Target, the energy transducer TonB from Dysgonomonas (possibly a single domain of it): MRSMFFYLFFYIAIICNAQTNGNVLITTEPMPTYPGGESALYSFIEKNLEYPKSVQKQGIEGQVVVQFNIAPNGEVVNVRIKEGLESSCDSAVVRMVKMMPKWIPVNKNRLSDEFTLPVIFKLKSE

Starting binder, a 114-residue nanobody: QVQLVESGGGLVQVGGSLRLSCVVSGSILDFYTLGWYRQAPGKRREMVADITYVGIETYAGSVKGRFTISRDNAKKTSYLQMNNVKPEDTGVYYCRLLFFREYWGQGTQVTVSS

In silico complex, binder last:
């Protein structure tokens, strides 16, 4: 019986099993943290994402879905595009993700699980 | 922890309408993309519609003009309005959320009767 997505509190998981009447325990491996948290990450994206001028002039908006892992030393590695928008936008996202500071790793012996990050290209109203 | 709960599935007659809902629970910022995927018997799971947190919508060709995705950020809910349904729309409909990870709901069955 393994139909689950899961979040794991290692210590609490045993206690939860003792008190549940057949509920499936949802566990997940902890993920590295961007320095300053999620708000700092979205501020970084806002400041560092290059929206190509030629793409802006064509009126193209959308998302790029980028995937990557965090190495034990906190470096972003294995950057790849899962869902693209336009080749120059995709390249801009790859460059931006590679500029990130070191993340705070959870497991110093292994790569993190995969991050899947939507990055939005939206024209500003002025 | 993020959880997705779909509702609104059921039986619907050909040409009819059905509205699916997906409620996002958990401590999460609003910077996520919500989507609907479906899986018919014997087929692979396929994209139906996506909506970004800034309101950019994308549709599969097979549903364009018939289905409408929307979201209410205050309620952390995505809606899929299914109009003029066809037998080929039968399947399990899954909510997807993109925010650092890809999250999936358990699915809701839609059955289109002829």
């Amino acid at each position: 019986m393994r139909s689950m997505f899961f979040y794991l509190f290692f210590y609490i998981a045993i206690i939860c099993n003792a008190q549940t009447n057949g509920n499936v325990l949802i566990t997940t491996e902890p993920m590295p943290t961007y320095p300053g948290g999620e708000s700092a990450l979205y501020s970084f994206i806002e400041k560092n994402l290059e929206y190509p001028k030629s793409v802006q002039k064509q009126g193209i908006e959308g998302q790029v879905v980028v995937q990557f892992n965090i190495a034990p030393n906190g470096e972003v590695v294995n950057v790849r595009i899962k869902e693209g928008l336009e080749s120059s936008c995709d390249s801009a996202v790859v460059r931006m993700v590679k500029m990130m500071p070191k993340w705070i790793p959870v497991n110093k012996n292994r790569l993190s699980d995969e991050f899947t990050l939507p990055v939005i290209f939206k024209l500003k109203s002025e | 922890q993020v959880q997705l709960v779909e509702s609104g599935g059921g039986l619907v007659q050909v040409g009819g309408s059905l509205r699916l809902s997906c409620v996002v629970s958990g401590s999460i910022l609003d910077f996520y993309t919500l989507g609907w995927y479906r899986q018919a018997p014997g087929k692979r799971r396929e994209m139906v519609a996506d909506i970004t947190y800034v309101g950019i919508e994308t549709y599969a060709g097979s549903v364009k003009g018939r289905f409408t995705i929307s979201r209410d950020n205050a309620k952390k809910t995505s809606y899929l309005q299914m109009n003029n349904v066809k037998p080929e729309d039968t399947g399990v409909y899954y909510c997807r959320l993109l925010f650092f990870r890809e999250y999936w709901g358990q699915g809701t069955q839609v059955t289109v009767s002829s």

The site spanned a helical patch of the target (E38, L41, Y42), a stretch of strands (including Q63, V65, K82, E83 and F115 through I120) and neighbouring loops. In the starting design, the binder's CDR1 faced the helix, CDR2 lay near target Q63, I120 and K122, and CDR3 reached across both helix and strands. Residues are numbered sequentially along each chain, not by an antibody scheme.

All structures and effects on binding described here were computed, and none has been tested experimentally. At each step, a script made substitutions in the binder and the variant was compared with the incumbent, the best design up to that point.

## Step 1: L98A

L98A was predicted to weaken binding severely, and the starting design remained the incumbent. Binder L98, in CDR3, had rested against target V65 and P118, a nonpolar patch on the strands. The variant could not be placed reliably on the target, so its contacts were unknown. Alanine was probably too short to cover that patch.

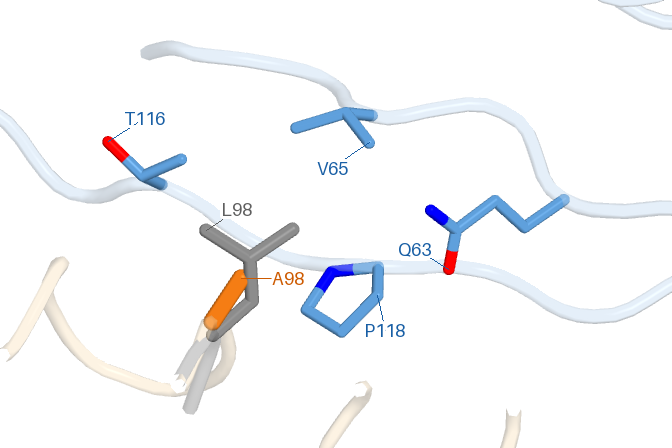
L98A laid onto the earlier design's pose near target Q63, V65, T116 and P118, with the old side chain gray, the new one orange and the target's residues blue. Only one of the repeated predictions is pictured each time, with dashes for its possible hydrogen bonds; the text counts only contacts that most of the models share.

## Step 2: F100L

F100L brought a gain in predicted affinity and became the incumbent. Binder F100, in CDR3, had lain among target E38, L41, F115 and L117 while its backbone hydrogen-bonded to the backbone of T116. Leucine kept all of this except the contact with L117. A lost contact does not explain a gain, but the smaller, more flexible side chain may have fitted more easily between helix and strand.

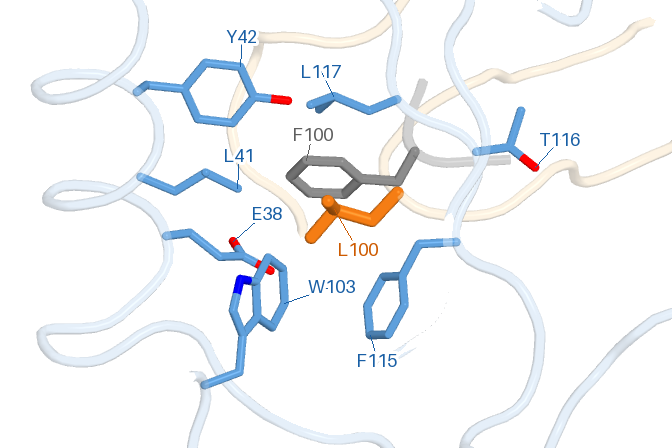
F100L beside target E38, L41, F115, T116 and L117.

## Step 3: R96G

The R96G variant looked like a far worse binder than the incumbent in the model and was dropped. Binder R96, at the base of CDR3, had formed a salt bridge with target E83 while lying near the like-charged K82. With glycine, no dependable pose emerged. The substitution removed the charge and the whole side chain and made the backbone more flexible, any of which could have contributed.

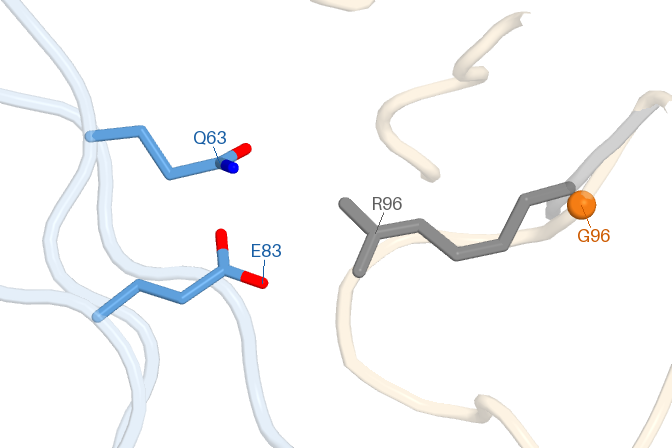
R96G laid onto the earlier design's pose, near target Q63 and E83.

## Step 4: L29F/L98G/Y103F

The binding prediction for L29F/L98G/Y103F was a large loss, so the incumbent stayed. Binder L29 had leaned on target E38, L98 had covered V65 and P118, and Y103 had only grazed target L25. Again the binding pose was unresolved. Given L98A, removing the side chain at 98 was the likeliest cause, although the substitutions were not separated.

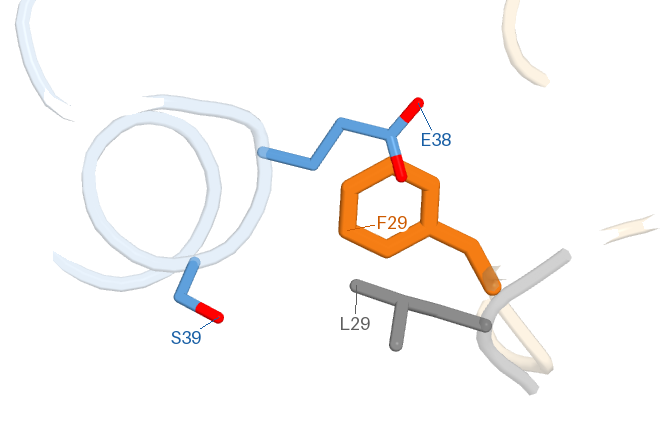
L29F laid onto the earlier design's pose, next to target E38 and S39.

## Step 5: V54W

V54W seemed to hurt modelled binding badly and was not kept. Binder V54, in CDR2, had sat against target K122. Tryptophan retained that contact and also reached I120, so the contacts alone did not account for the loss. The large ring may have been awkward to accommodate where binder T52 and Y53 already met I120.

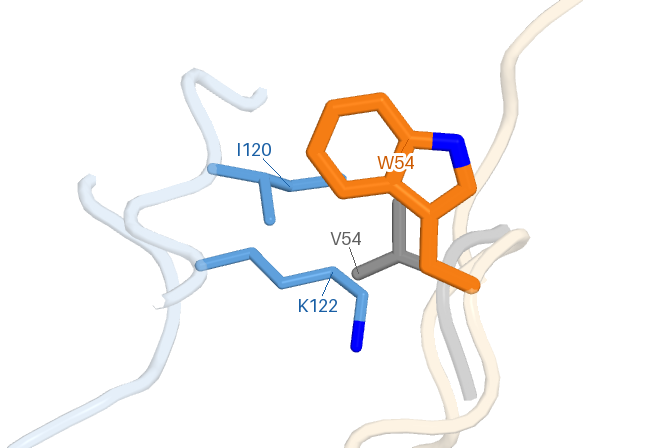
V54W against target I120 and K122.

## Step 6: R96K/L98H/R101D

R96K/L98H/R101D was predicted to weaken binding greatly and was discarded. In the incumbent's CDR3, R96 paired with target E83, L98 covered V65 and P118, and R101 lay against M31. The variant had no trustworthy pose. Lysine preserved the charge at 96, but histidine brought polarity to a nonpolar patch and aspartate reversed the charge at 101. Any of these substitutions might have been responsible.

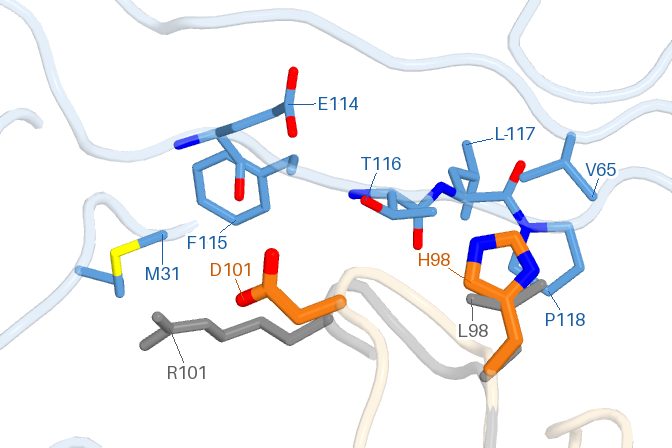
L98H and R101D laid onto the earlier design's pose, near target M31, V65, E114 and P118.

## Step 7: F31L/T52D/Y103W

F31L/T52D/Y103W gave a steep drop in predicted affinity, leaving the incumbent in place. Leucine at binder position 31 still met target Y42, as phenylalanine had. T52 had touched both Q63 and I120 of the target, whereas aspartate kept only I120, and W103 lost the faint contact with L25. Binder V54 gained a backbone hydrogen bond to K122, while I56 lost G62. A carboxylate beside the nonpolar I120 was a plausible liability, though it was not tested alone.

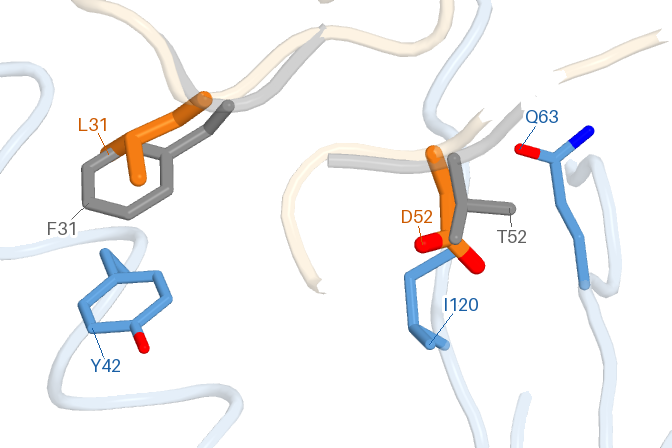
T52D and F31L with target Y42, Q63 and I120.

## Step 8: F31W/D50N/T52N

The F31W/D50N/T52N variant looked like a much weaker binder by prediction and was set aside. Binder W31 stayed against target Y42. D50N removed a negative charge from beside target E83, which should in principle have helped, and the asparagine made no lasting contact. N52 held I120 but lost Q63, just as D52 had. That shared loss cast suspicion on position 52 without proving it responsible.

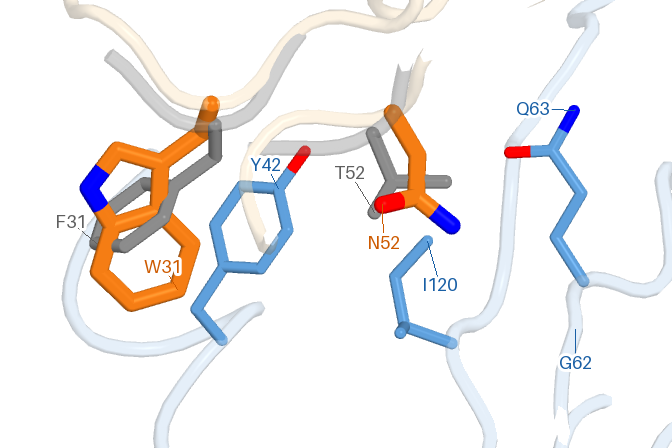
F31W and T52N with target Y42, G62, Q63 and I120.

## Step 9: E102Y

The computed verdict on E102Y was essentially no change in binding, and the incumbent was retained. Binder E102, in CDR3, had formed a salt bridge with target K82, whereas tyrosine lay against T116. The pose shifted and binder R96 lost its bridge to E83, but the like-charge pairings of binder D50 with E83 and R96 with K82 also disappeared. These effects may have cancelled. The result also suggested that R96G had cost more than a salt bridge.

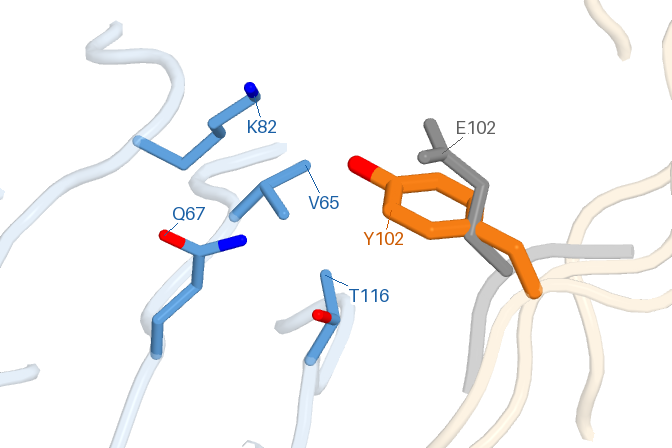
E102Y among target V65, Q67, K82 and T116.

## Step 10: T33S

T33S seemed neutral for predicted binding and was not adopted. Binder T33, in CDR1, had both hydrogen-bonded to target Q63 and nestled against it, and serine kept only the hydrogen bond. Elsewhere, binder F31 gained a backbone hydrogen bond to target Y42, R101 gained a hydrogen bond to the backbone of E29, and D50 no longer sat near E83. The threonine methyl group appeared dispensable with the hydroxyl still present.

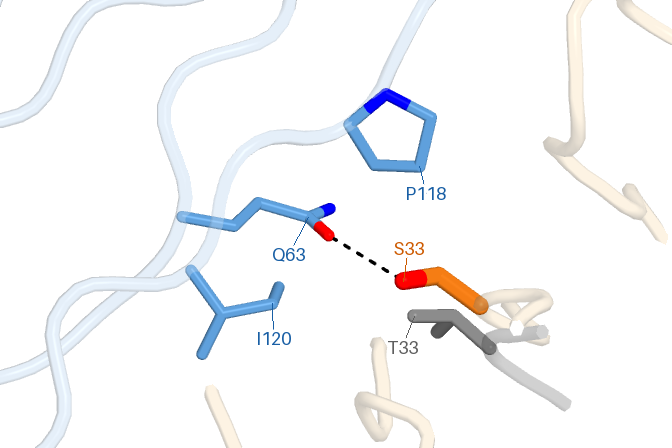
T33S near target Q63, P118 and I120.

## Step 11: F31L/T58N/L98I

F31L/T58N/L98I was predicted to leave binding about as it was, so the incumbent stood. In a shifted pose, binder L31 kept the contact with target Y42 and added a backbone hydrogen bond to it. Position 58 made no stable contact before or after. I98 covered V65 and P118 as leucine had and also reached T116, consistent with this patch accepting another aliphatic side chain of similar size. Tolerance of F31L here made it a less likely culprit in step 7.

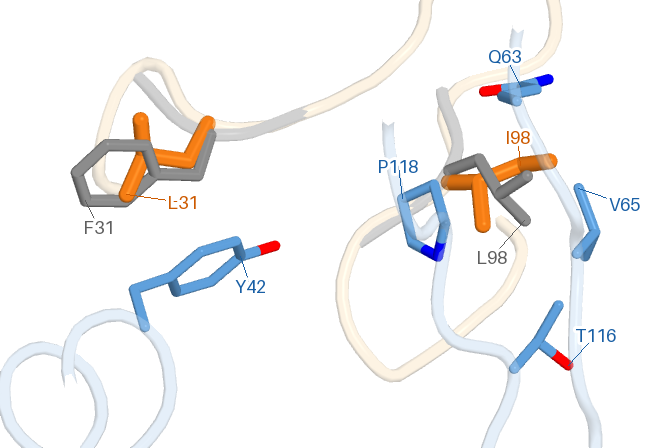
L98I and F31L with target Y42, V65, T116 and P118.

## Step 12: T52H/I56T/L100W

T52H/I56T/L100W lowered predicted affinity and was rejected. Binder H52 kept target Q63 and I120 and added a hydrogen bond to Q63. I56 had lain across E61, G62 and K122, but threonine merely brushed K122.

W100 preserved the F115 contact and the backbone bond to T116, yet left E38 and L41 for P30, M31, P32, D113 and E114. The pose moved: binder F99 picked up M31, L41 and F115, R101 lost M31, and the like-charge pairings of D50 and R96 vanished. Tryptophan may have been too large for the leucine's place, though the lost coverage at 56 could also have mattered.

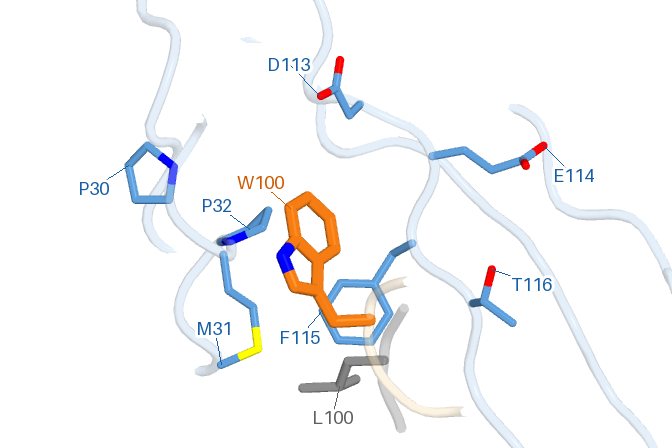
L100W with target P30, M31, P32 and D113 through T116.

## Step 13: F31Y/L98M/E102L

In the model, the F31Y/L98M/E102L variant looked neither better nor worse than the incumbent, and it was not carried forward. Binder Y31 still lay on target Y42, and M98 retained V65 and P118 while adding T116. L102 gave up the salt bridge to K82 and only skimmed T116, and binder R96 lost both its bridge to E83 and its proximity to K82. As in step 9, these charge pairs appeared expendable, while a sizeable nonpolar residue at 98 again seemed adequate.

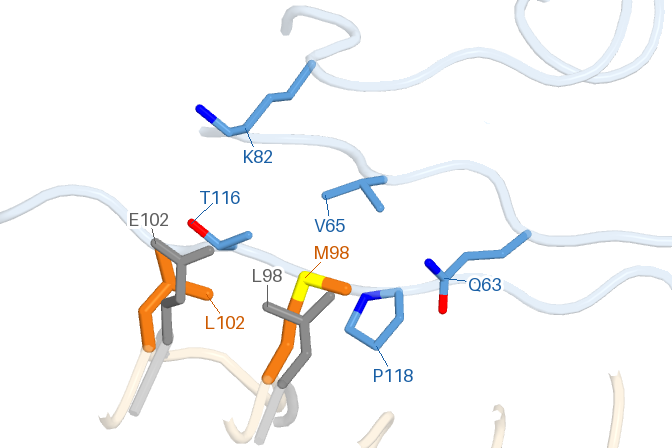
L98M and E102L near target V65, K82, T116 and P118.

## Step 14: F31K

The binding prediction for F31K was a gain, and the variant became the incumbent, carrying F100L with it. Binder K31 lay against target Y42 as phenylalanine had, so the contacts did not explain the improvement. Lysine can rest its methylene chain on an aromatic ring while leaving its charge in solvent. That charge may also have suited a helix bearing the acidic E38, although no salt bridge appeared.

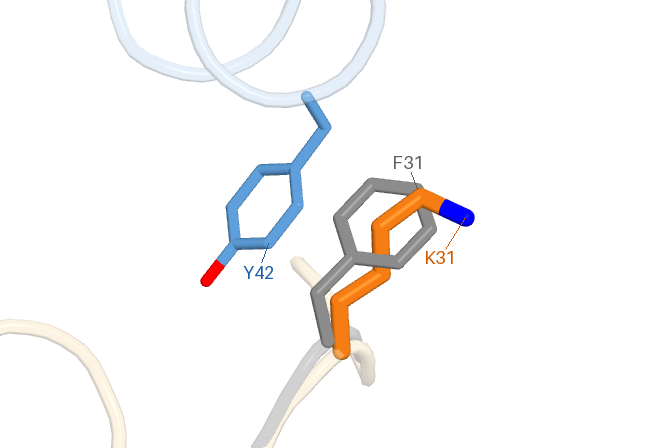
F31K against target Y42.

## Step 15: Y53H

Y53H seemed to make little difference to computed binding and was not kept. Binder Y53, in CDR2, had rested on target I120, which histidine only just reached. Loosening this contact cost little, perhaps because binder T52 also covered I120.

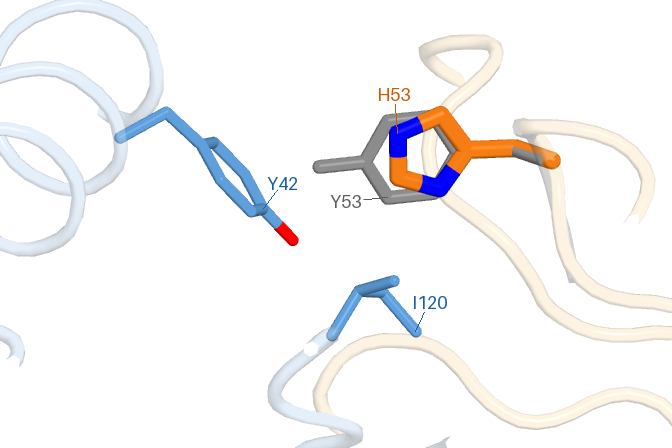
Y53H near target Y42 and I120.

## Step 16: L29S/E57T/T58K

L29S/E57T/T58K was predicted to strengthen binding and became the incumbent. Binder L29 had set a nonpolar side chain against target E38, whereas serine hydrogen-bonded to it, and L100 lost its own contact with E38. Position 57 had no stable contact before or after, and position 58 went from none to a glancing touch on G84.

The hydroxyl was chemically a better partner for the carboxylate. However, the CDR2 substitutions also made the binder more positive near an area containing target E61 and E83, so the gain could not be assigned to any one substitution.

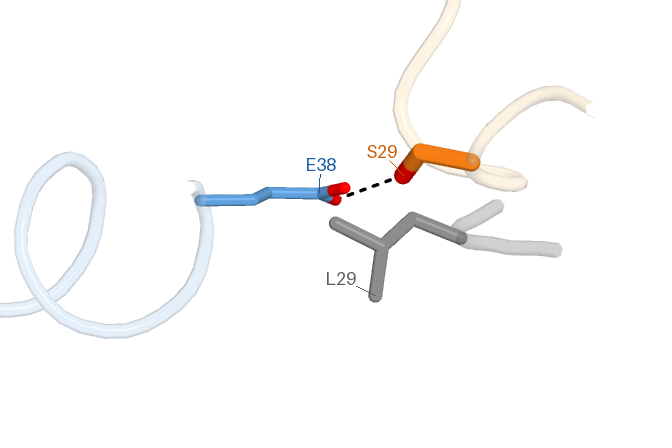
L29S beside target E38.

## What the predictions favored

The best design overall carried L29S/F31K/E57T/T58K/F100L: QVQLVESGGGLVQVGGSLRLSCVVSGSISDKYTLGWYRQAPGKRREMVADITYVGITKYAGSVKGRFTISRDNAKKTSYLQMNNVKPEDTGVYYCRLLFLREYWGQGTQVTVSS

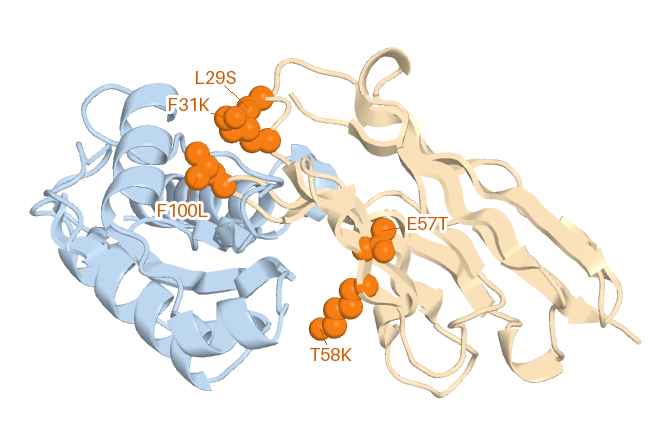
The whole final complex, with the target pale blue, the binder pale orange and the side chains that differ from the start shown as orange spheres.

This design was predicted to bind far better than the start, and its interface was modelled with confidence. Its framework residue Y37 also hydrogen-bonded to target E83.

In CDR3, the predictions favored a medium-sized nonpolar side chain at binder position 98, over target V65 and P118. Leucine served, and isoleucine and methionine were tolerated in combinations. At 100, leucine was preferred to phenylalanine, sitting against F115 with its backbone bonded to T116. R96 was worth keeping, even though the salt bridges to target E83 and K82 could be lost without a net cost. F99, against E38 and Y42, was never varied.

Along the target helix, the predictions favored lysine at binder position 31 and, less certainly, serine at 29. Target Q63 was served by a hydroxyl at binder position 33, from either threonine or serine. In CDR2, T52, V54 and I56 remained the best-supported choices against target Q63, I120, K122 and E61, while position 53 accepted histidine.

The clearest things to avoid were alanine at 98, glycine at 96 and tryptophan at 54. Glycine or histidine at 98, aspartate or asparagine at 52, threonine at 56 and tryptophan at 100 were also suspect, though only from combined substitutions. Overall, the predictions favored side chains of fitting size and polarity over added bulk.